Target, a YhcH/YjgK/YiaL family protein from Mammaliicoccus: MIIDELKNIDLYKSVIPKEIYDDIKTNLNGTTNNEIIKNFIHYKTESEKPFEQHQKYIDLHIMIEGKEFIGMVGENSYIIEKAYEEQDDFSLGKPKNKDYLITPFNENQFVIFFQGEAHKVGWTNNDESNEVEKIVYKFE

Starting binder, a 116-residue nanobody: EVQLVESGGGQVETGGSLRLSCQASGSILSLESVAWFRQRPGKEREFVATIDIKDDSTTYGSSVKGRFTISRDNAKSTVYLQMNSLKPEDTAVYYCYANRHISNSWGQGTQVTVSS

Backbone model:
Amino acid sequence: MIIDELKNIDLYKSVIPKEIYDDIKTNLNGTTNNEIIKNFIHYKTESEKPFEQHQKYIDLHIMIEGKEFIGMVGENSYIIEKAYEEQDDFSLGKPKNKDYLITPFNENQFVIFFQGEAHKVGWTNNDESNEVEKIVYKFE
Amino acid sequence: EVQLVESGGGQVETGGSLRLSCQASGSILSLESVAWFRQRPGKEREFVATIDIKDDSTTYGSSVKGRFTISRDNAKSTVYLQMNSLKPEDTAVYYCYANRHISNSWGQGTQVTVSS
């Protein structure tokens, strides 16, 4: 997992495809062609969230407005509860124990979840619920 | 890939109402969310409303909260945007947007014009 301020995104060019990096820099709030998987995400944060895992795609999340908490656990410490669905590239599950990474994810930050890194997002972690606007890119 | 077709746009006077429809090419039950965005003249596309397909939870943009209502009809594979108390500032092209994990789709847009 990588988490940093969006202003530092240039330090990570080696892990981000050029077309996605360019879209972040020049077209962040705009629509894209079919070659870029770019999702516009709006929701309210919740007190309980499942962990999810991806096998094919890397997720790059950019927090546009709002705040949430991230839980993250490595693949070897993750128990699958809902089998992997290739069509949607996800499984659901839980950590083997409660010792997992927790971090706030704030406005103007980005996070990268690599393949196999089980994560939960949209989580309040005992804070009040708030509205979140994110942009999510997916790439291999 | 889900195809989306918007309808219901048109011209209306300030204070009037319109209902937009977004029909999906397949069942909307396979989607995570359906949303409405709009693009006002000379502006970037902006969020209007979203509905989560699993539990019907909704979120609205601050400029439309209390005036607009998003809803769905699963049997018709359709999502609606009920727009009440319309203002000239609501004049825009309205786009339907659907998301399903690694898939997303935009509609072609429908014009809404609010005259003073």
């Amino acid at each position: 997992m990588i988490i940093d301020e969006l202003k530092n995104i240039d330090l990570y060019k080696s892990v981000i495809p050029k077309e996605i990096y360019d879209d972040i820099k020049t077209n962040l709030n705009g629509t894209t062609n079919n070659e870029i998987i770019k999702n516009f995400i709006h929701y309210k944060t919740e007190s309980e969230k499942p962990f999810e895992q991806h096998q094919k795609y890397i997720d790059l999340h950019i927090m546009i407005e709002g705040k949430e908490f991230i839980g993250m656990v490595g693949e070897n410490s993750y128990i699958i509860e809902k089998a992997y669905e290739e069509q949607d590239d996800f499984s659901l599950g839980k950590p083997k124990n409660k010792d997992y990474l927790i971090t706030p994810f704030n406005e103007n930050q980005f996070v990268i979840f690599f393949q196999g890194e089980a994560h939960k997002v949209g989580w309040t972690n005992n804070d009040e619920s708030n509205e979140v606007e994110k942009i999510v890119y997916k790439f291999e | 890939e889900v195809q989306l077709v918007e309808s219901g746009g048109g011209q209306v006077e300030t204070g009037g109402s319109l209902r937009l429809s977004c029909q999906a090419s397949g069942s909307i039950l396979s989607l995570e969310s359906v949303a409405w965005f709009r693009q006002r003249p000379g502006k970037e596309r902006e969020f209007v409303a979203t509905i989560d397909i699993k539990d019907d939870s909704t979120t609205y943009g601050s400029s439309v909260k209390g005036r607009f209502t998003i809803s769905r009809d699963n049997a018709k594979s359709t999502v609606y945007l009920q727009m009440n108390s319309l203002k000239p500032e609501d004049t825009a092209v309205y786009y339907c947007y659907a998301n399903r994990h690694i898939s997303n789709s935009w509609g072609q847009g429908t014009q809404v014009t609010v005259s003073s």

The site centred on a target strand running from Lys38 to Lys44, flanked by Glu131 and a loop bearing Asp88 and Phe90. The binder met it with CDR2, CDR3 and several framework residues. Numbering is sequential along each chain and follows no antibody scheme. Nothing was measured: all structures and effects on binding were computed.

## Round 1: S30R

Binder Ser30, in CDR1, had no stable contact with the target. With S30R, the binder was predicted to grip better, and the change was kept. Arg30 made no stable contact either, so the contacts did not explain the gain.

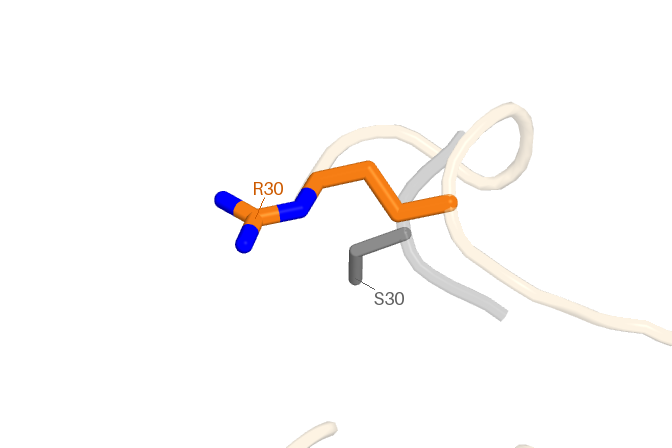
S30R, with the old side chain gray and the new one orange; target residues, blue in these close-ups, are too distant to appear here. Dashes in these pictures mark polar contacts in a single prediction; the discussion ignores those that don't recur across predictions.

## Round 2: T50K and Y97R

Binder Thr50, in CDR2, rested against target His42, while Tyr97, in CDR3, packed on target Phe40 and hydrogen-bonded to its backbone. Introduced together, T50K and Y97R severely impaired predicted binding, and both were discarded. No reliable binding arrangement emerged. Long, charged side chains may have suited these aromatic neighbours poorly, but the two effects could not be separated.

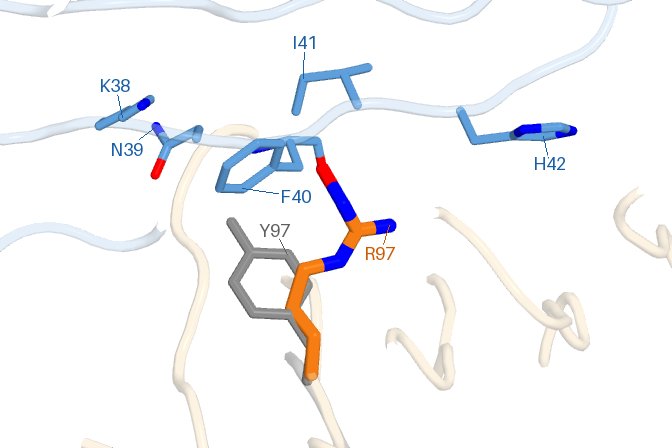
Y97R beside target residues Lys38 to His42.

## Round 3: Y97L and I102F

Y97L replaced the binder's tyrosine on target Phe40, and I102F replaced a CDR3 isoleucine that lay against target Tyr57, Asp88 and Lys138. Modelled binding weakened sharply, and neither change was kept.

The binder shifted, and Leu97 only grazed Phe40. Phe102 packed on target Ile41, Tyr43, His61 and Val121, with a backbone hydrogen bond to Asn39. Binder Thr58 lost its backbone hydrogen bond to target Lys44, and binder Lys65 its salt bridge to Glu131. The new contacts apparently did not compensate, though neither change could be blamed alone.

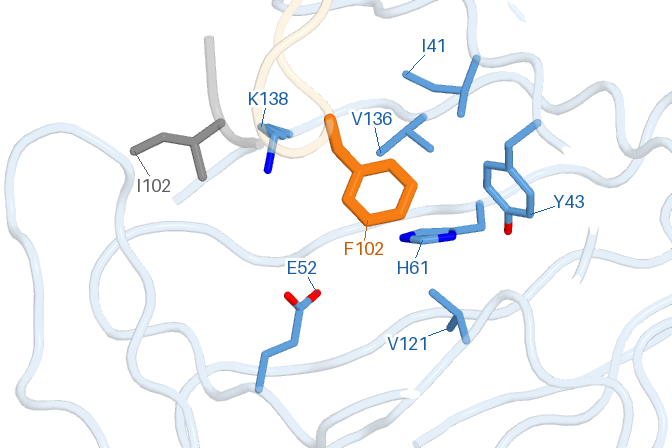
I102F, with the old binder laid onto the new pose, among target residues including Ile41, Tyr43, His61 and Val121.

## Round 4: T59H

Binder Thr59, in CDR2, packed against target Glu131. T59H was a predicted loss for binding and was dropped. His59 still touched Glu131, and binder Glu44 gained a hydrogen bond to target Asn29, but the Thr58 bond to Lys44 and the Lys65 salt bridge disappeared. The larger ring probably disturbed the fit of neighbouring residues.

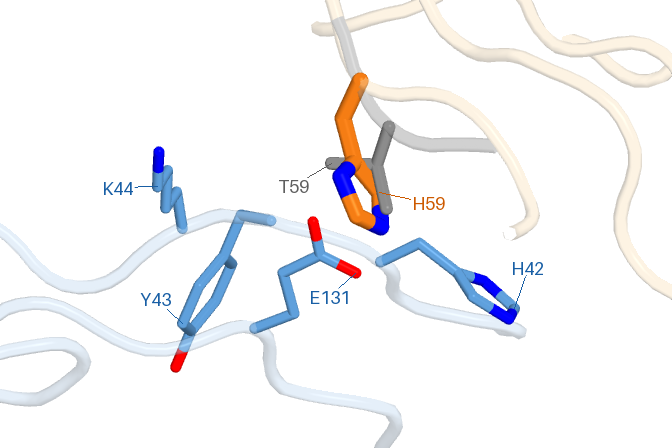
T59H near target His42, Tyr43, Lys44 and Glu131.

## Round 5: N104K

Binder Asn104, in CDR3, hydrogen-bonded to target Asn39. Carrying N104K, the binder was expected to bind far less readily, and the change was rejected. The complex could not be modelled with confidence. A long, positive side chain may have been hard to accommodate so near target Lys38.

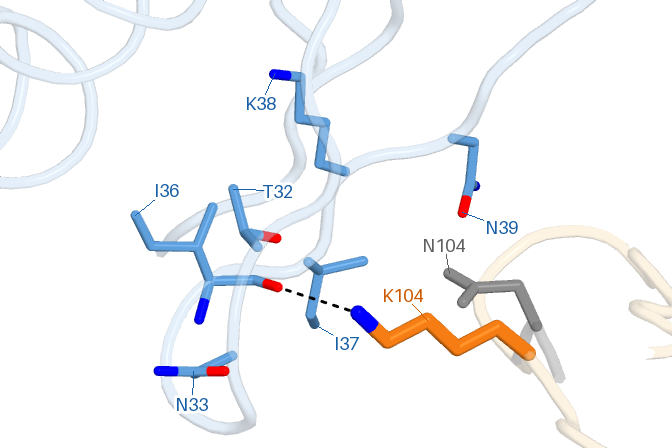
N104K near target residues including Ile37, Lys38 and Asn39.

## Round 6: T59Y

T59Y put an aromatic side chain in place of the binder threonine against target Glu131. Predicted affinity trailed that of the best design so far, so threonine stayed. Tyr59 packed on both His42 and Glu131 of the target, yet the Thr58 bond to Lys44 was lost again. As with histidine, added bulk seemed to cost a neighbouring backbone contact.

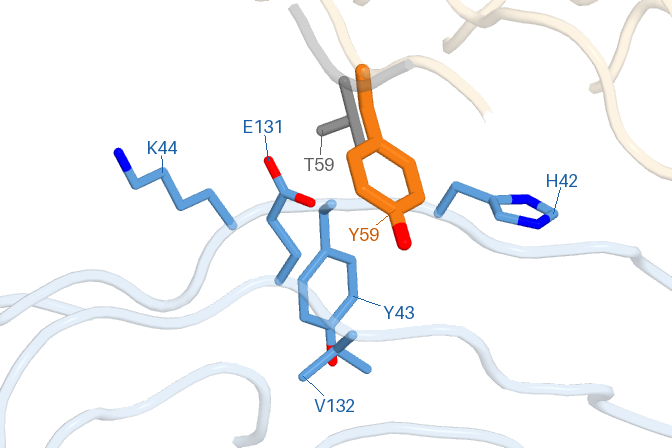
T59Y beside target His42, Tyr43, Lys44, Glu131 and Val132.

## Round 7: Y97T

Binder Tyr97 provided both packing and a hydrogen bond at target Phe40. With Y97T, the modelled grip was far worse, and the change was discarded. Thr97 bonded to the Phe40 backbone but no longer packed on the residue. The binder shifted, gaining a salt bridge from its Glu32 to target Lys49 and losing the Thr58 bond to Lys44. A short side chain probably could not supply this hydrogen bond while preserving the original fit.

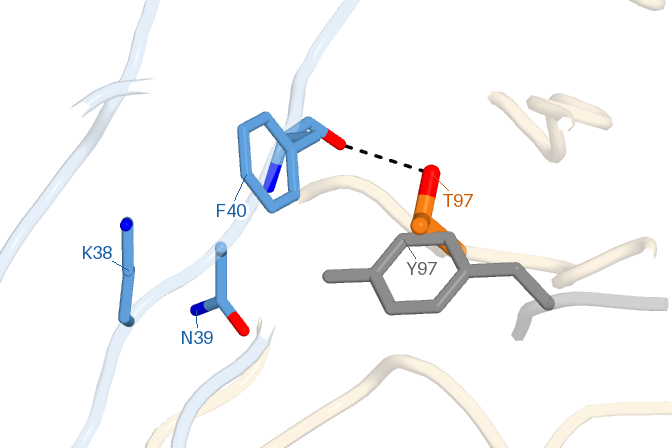
Y97T beside target Lys38, Asn39 and Phe40.

## Round 8: T59K

T59K placed a positive charge where binder Thr59 touched the negatively charged target Glu131. It greatly impaired predicted binding and was not kept. Lys59 packed on target His42 and Glu131 and bonded to the Val132 backbone, but formed no salt bridge with Glu131. All three larger residues at position 59 had lost the Thr58 bond to Lys44, suggesting limited room. The contacts did not explain why lysine fared worst.

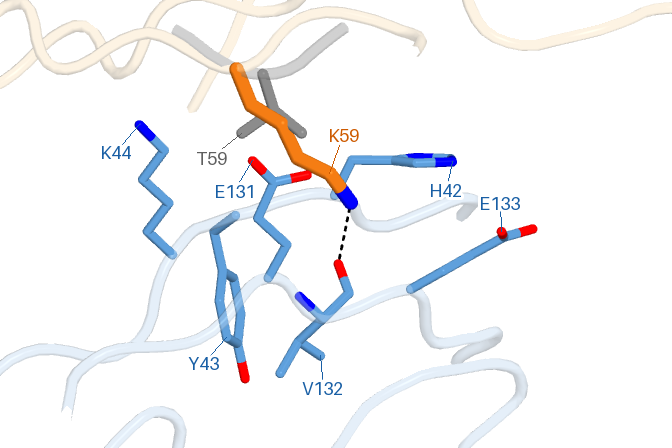
T59K near target residues including His42, Lys44, Glu131 and Val132.

## Round 9: D55N and H101R

Binder Asp55, in CDR2, lay close to the like-charged target Glu46. Binder His101, in CDR3, packed on target Asp88 and Phe90 and made a backbone hydrogen bond to Asn39. When D55N and H101R were applied, computed binding strengthened, and both were carried forward.

Neutral Asn55 only brushed Glu46. Arg101 retained the histidine's contacts and added a salt bridge to target Glu52, while binder Asn99 gained packing on Asn39. Either reduced repulsion or the new charge pair could have accounted for the gain.

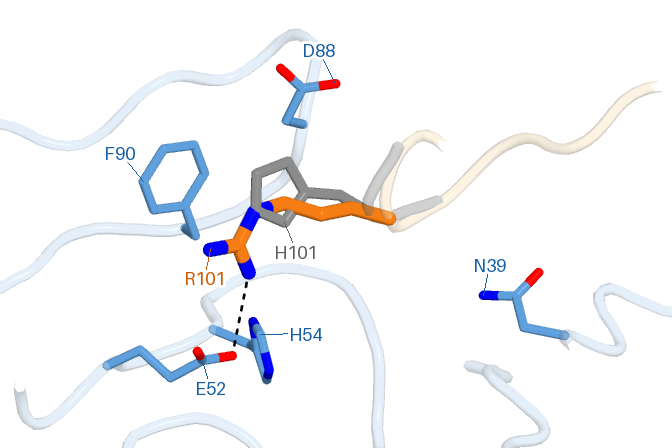
H101R among target Asn39, Glu52, His54, Asp88 and Phe90.

## Round 10: R101H

R101H restored histidine in place of the binder arginine paired with target Glu52, leaving Asn55 in place. The reversal made little difference to predicted binding, and Arg101 was retained. His101 lost the salt bridge but preserved the contacts with Asn39, Asp88 and Phe90. The bridge thus appeared dispensable, pointing to D55N and its relief of repulsion as the likelier source of the previous gain.

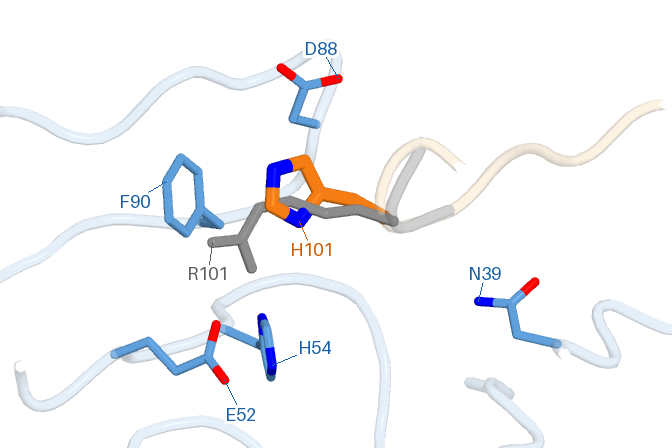
R101H among target Asn39, Glu52, His54, Asp88 and Phe90.

## Round 11: I102V

Binder Ile102 touched target Tyr57, Asp88 and Lys138. Shortened by I102V, the binder was predicted to bind about as before, and isoleucine stayed. Val102 still packed on Tyr57 and Asp88 but no longer reached Lys138, suggesting that this last contact contributed little.

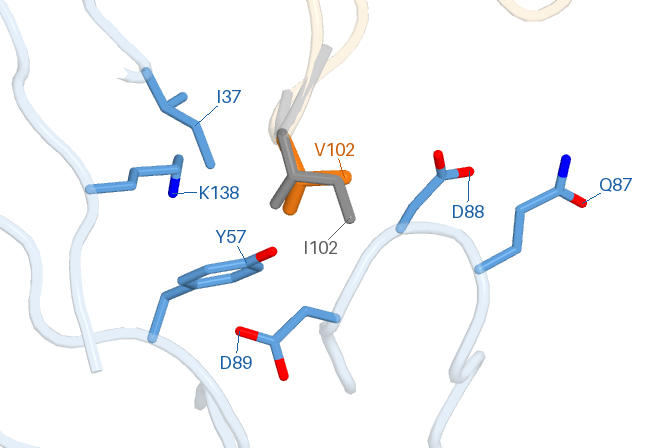
I102V near target residues including Tyr57, Asp88 and Lys138.

## Round 12: N104T

In the best design so far, binder Asn104 hydrogen-bonded to target Asn39 and the Lys38 backbone. The predicted affinity with N104T roughly equalled that of this design, which was left unchanged. Thr104 gave up both bonds and packed on Asn39 instead. Set beside the lysine result, this suggested that a compact, neutral side chain mattered more than those particular bonds.

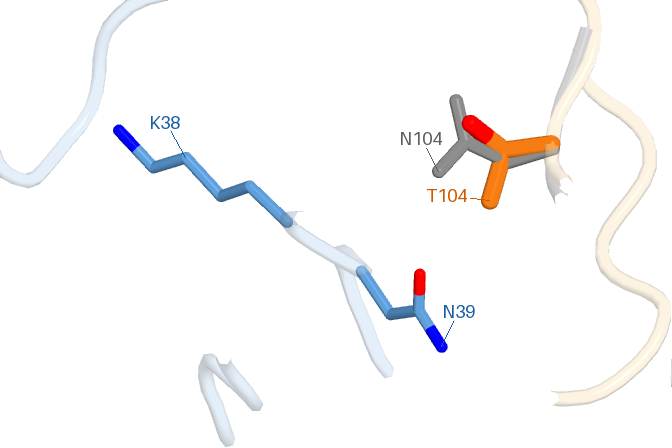
N104T beside target Lys38 and Asn39.

## Round 13: R100N

Binder Arg100, in CDR3, packed on target Asp88, formed a salt bridge with it and hydrogen-bonded to Gln87. With R100N, the predicted grip was worse, and the change was dropped. Asn100 lost these contacts and made only slight contact with target Asn39. It probably lacked the reach and charge to engage the acidic loop.

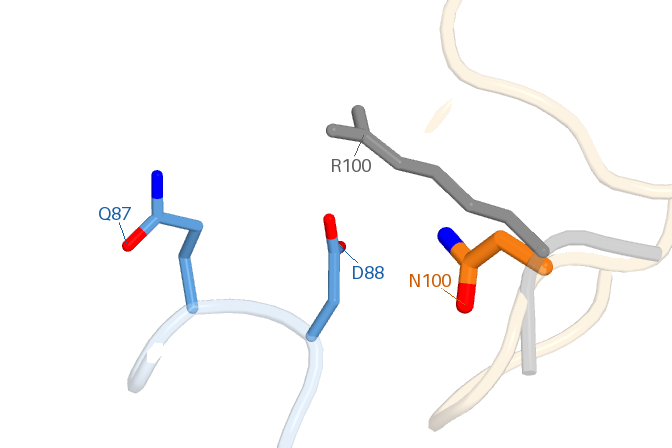
R100N near target Gln87 and Asp88.

## Round 14: Y97A

Y97A removed the binder ring and hydroxyl that engaged target Phe40. It caused a large drop in modelled binding and was rejected. Ala97 had no lasting contact with the target. Nearby, binder Asn104 traded its bond to Lys38 for bonds to Asn39 and Phe40, and Arg101 lost its backbone bond to Asn39. The tyrosine therefore seemed to help position CDR3 along the target strand.

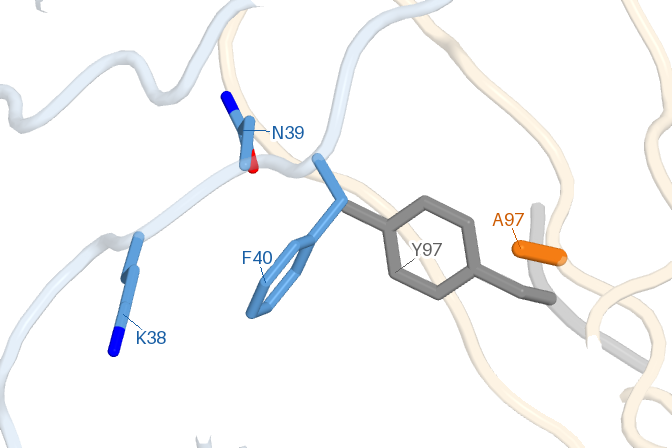
Y97A beside target Lys38, Asn39 and Phe40.

## Round 15: Y97F

Y97F removed only the hydroxyl through which binder Tyr97 bonded to the backbone of target Phe40. Computed binding weakened greatly, and tyrosine stayed. Phe97 still packed on Phe40, but the hydrogen bond was gone, as was the contact of binder Ile102 with Lys138. Threonine had kept the bond without the packing and phenylalanine the packing without the bond, so the position appeared to need both.

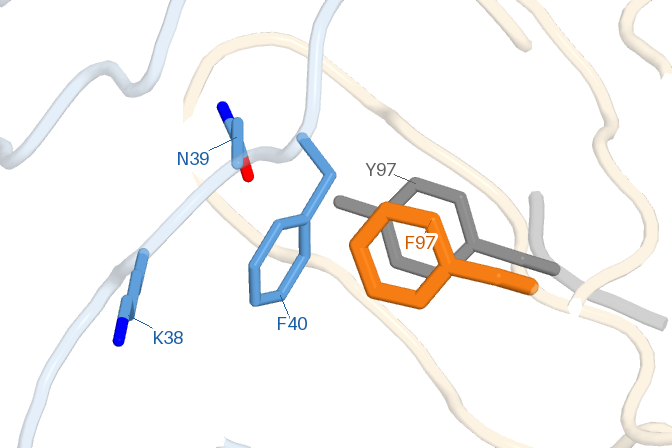
Y97F beside target Lys38, Asn39 and Phe40.

## Round 16: R100Y and N104L

Binder Arg100 engaged target Gln87 and Asp88, while Asn104 bonded to target Lys38 and Asn39. Together, R100Y and N104L were a large predicted loss for binding, and both were discarded. Tyr100 kept only the packing on Asp88, and Leu104 skimmed Ile37, Lys38 and Asn39. The polar interactions were probably lost without enough packing in return, though each change's share remained unknown.

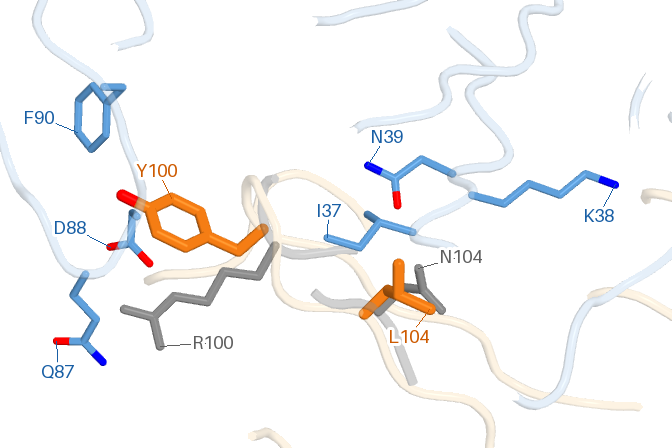
R100Y and N104L with target Ile37, Lys38, Asn39, Gln87, Asp88 and Phe90.

## Round 17: D52Q

Binder Asp52, in CDR2, made no persistent contact with the target. Given D52Q, the binder was expected to bind more readily, and the change was kept. Gln52 hydrogen-bonded to the backbone of target His42. Its longer side chain, which can donate as well as accept hydrogen bonds, probably reached the strand where aspartate could not.

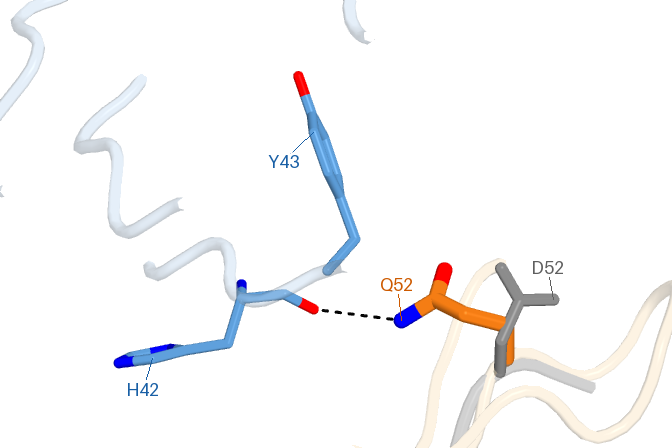
D52Q beside target His42 and Tyr43.

## The final design and the target's preferences

The best design overall came from round 17 and carried S30R, D52Q, D55N and H101R. It was predicted to bind far better than the start, with a confidently modelled interface.

Final binder: EVQLVESGGGQVETGGSLRLSCQASGSILRLESVAWFRQRPGKEREFVATIQIKNDSTTYGSSVKGRFTISRDNAKSTVYLQMNSLKPEDTAVYYCYANRRISNSWGQGTQVTVSS

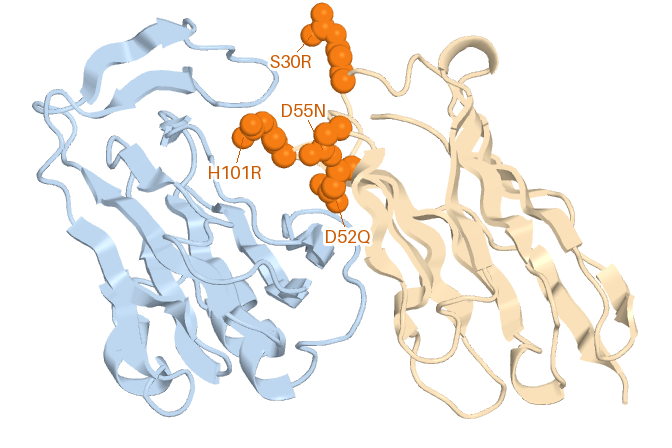
The final complex, with the target pale blue, the binder pale orange and the side chains that differ from the start as orange spheres.

The predictions favored a binder that combined packing with hydrogen bonds to the backbone of the target's Lys38 to Lys44 strand. Binder position 97 needed tyrosine, with both ring and hydroxyl, at target Phe40. Binder Gln52 and Thr58 bonded further along the strand. Binder Phe37, Phe47 and Thr50 covered His42, and Trp106 lay on Thr31 and Phe40, although none of these four was tested alone.

Around the strand, the predictions favored arginine at binder position 100 for target Asp88, a small threonine at 59 beside Glu131, and apparently a neutral residue at 55 near Glu46. Arginine at 30 helped for no evident reason. Arginine or histidine served at 101, isoleucine or valine at 102, and asparagine or threonine at 104. The changes to avoid were any tested replacement of Tyr97, larger side chains at 59, lysine at 104 and loss of the arginine at 100, even where they brought new contacts.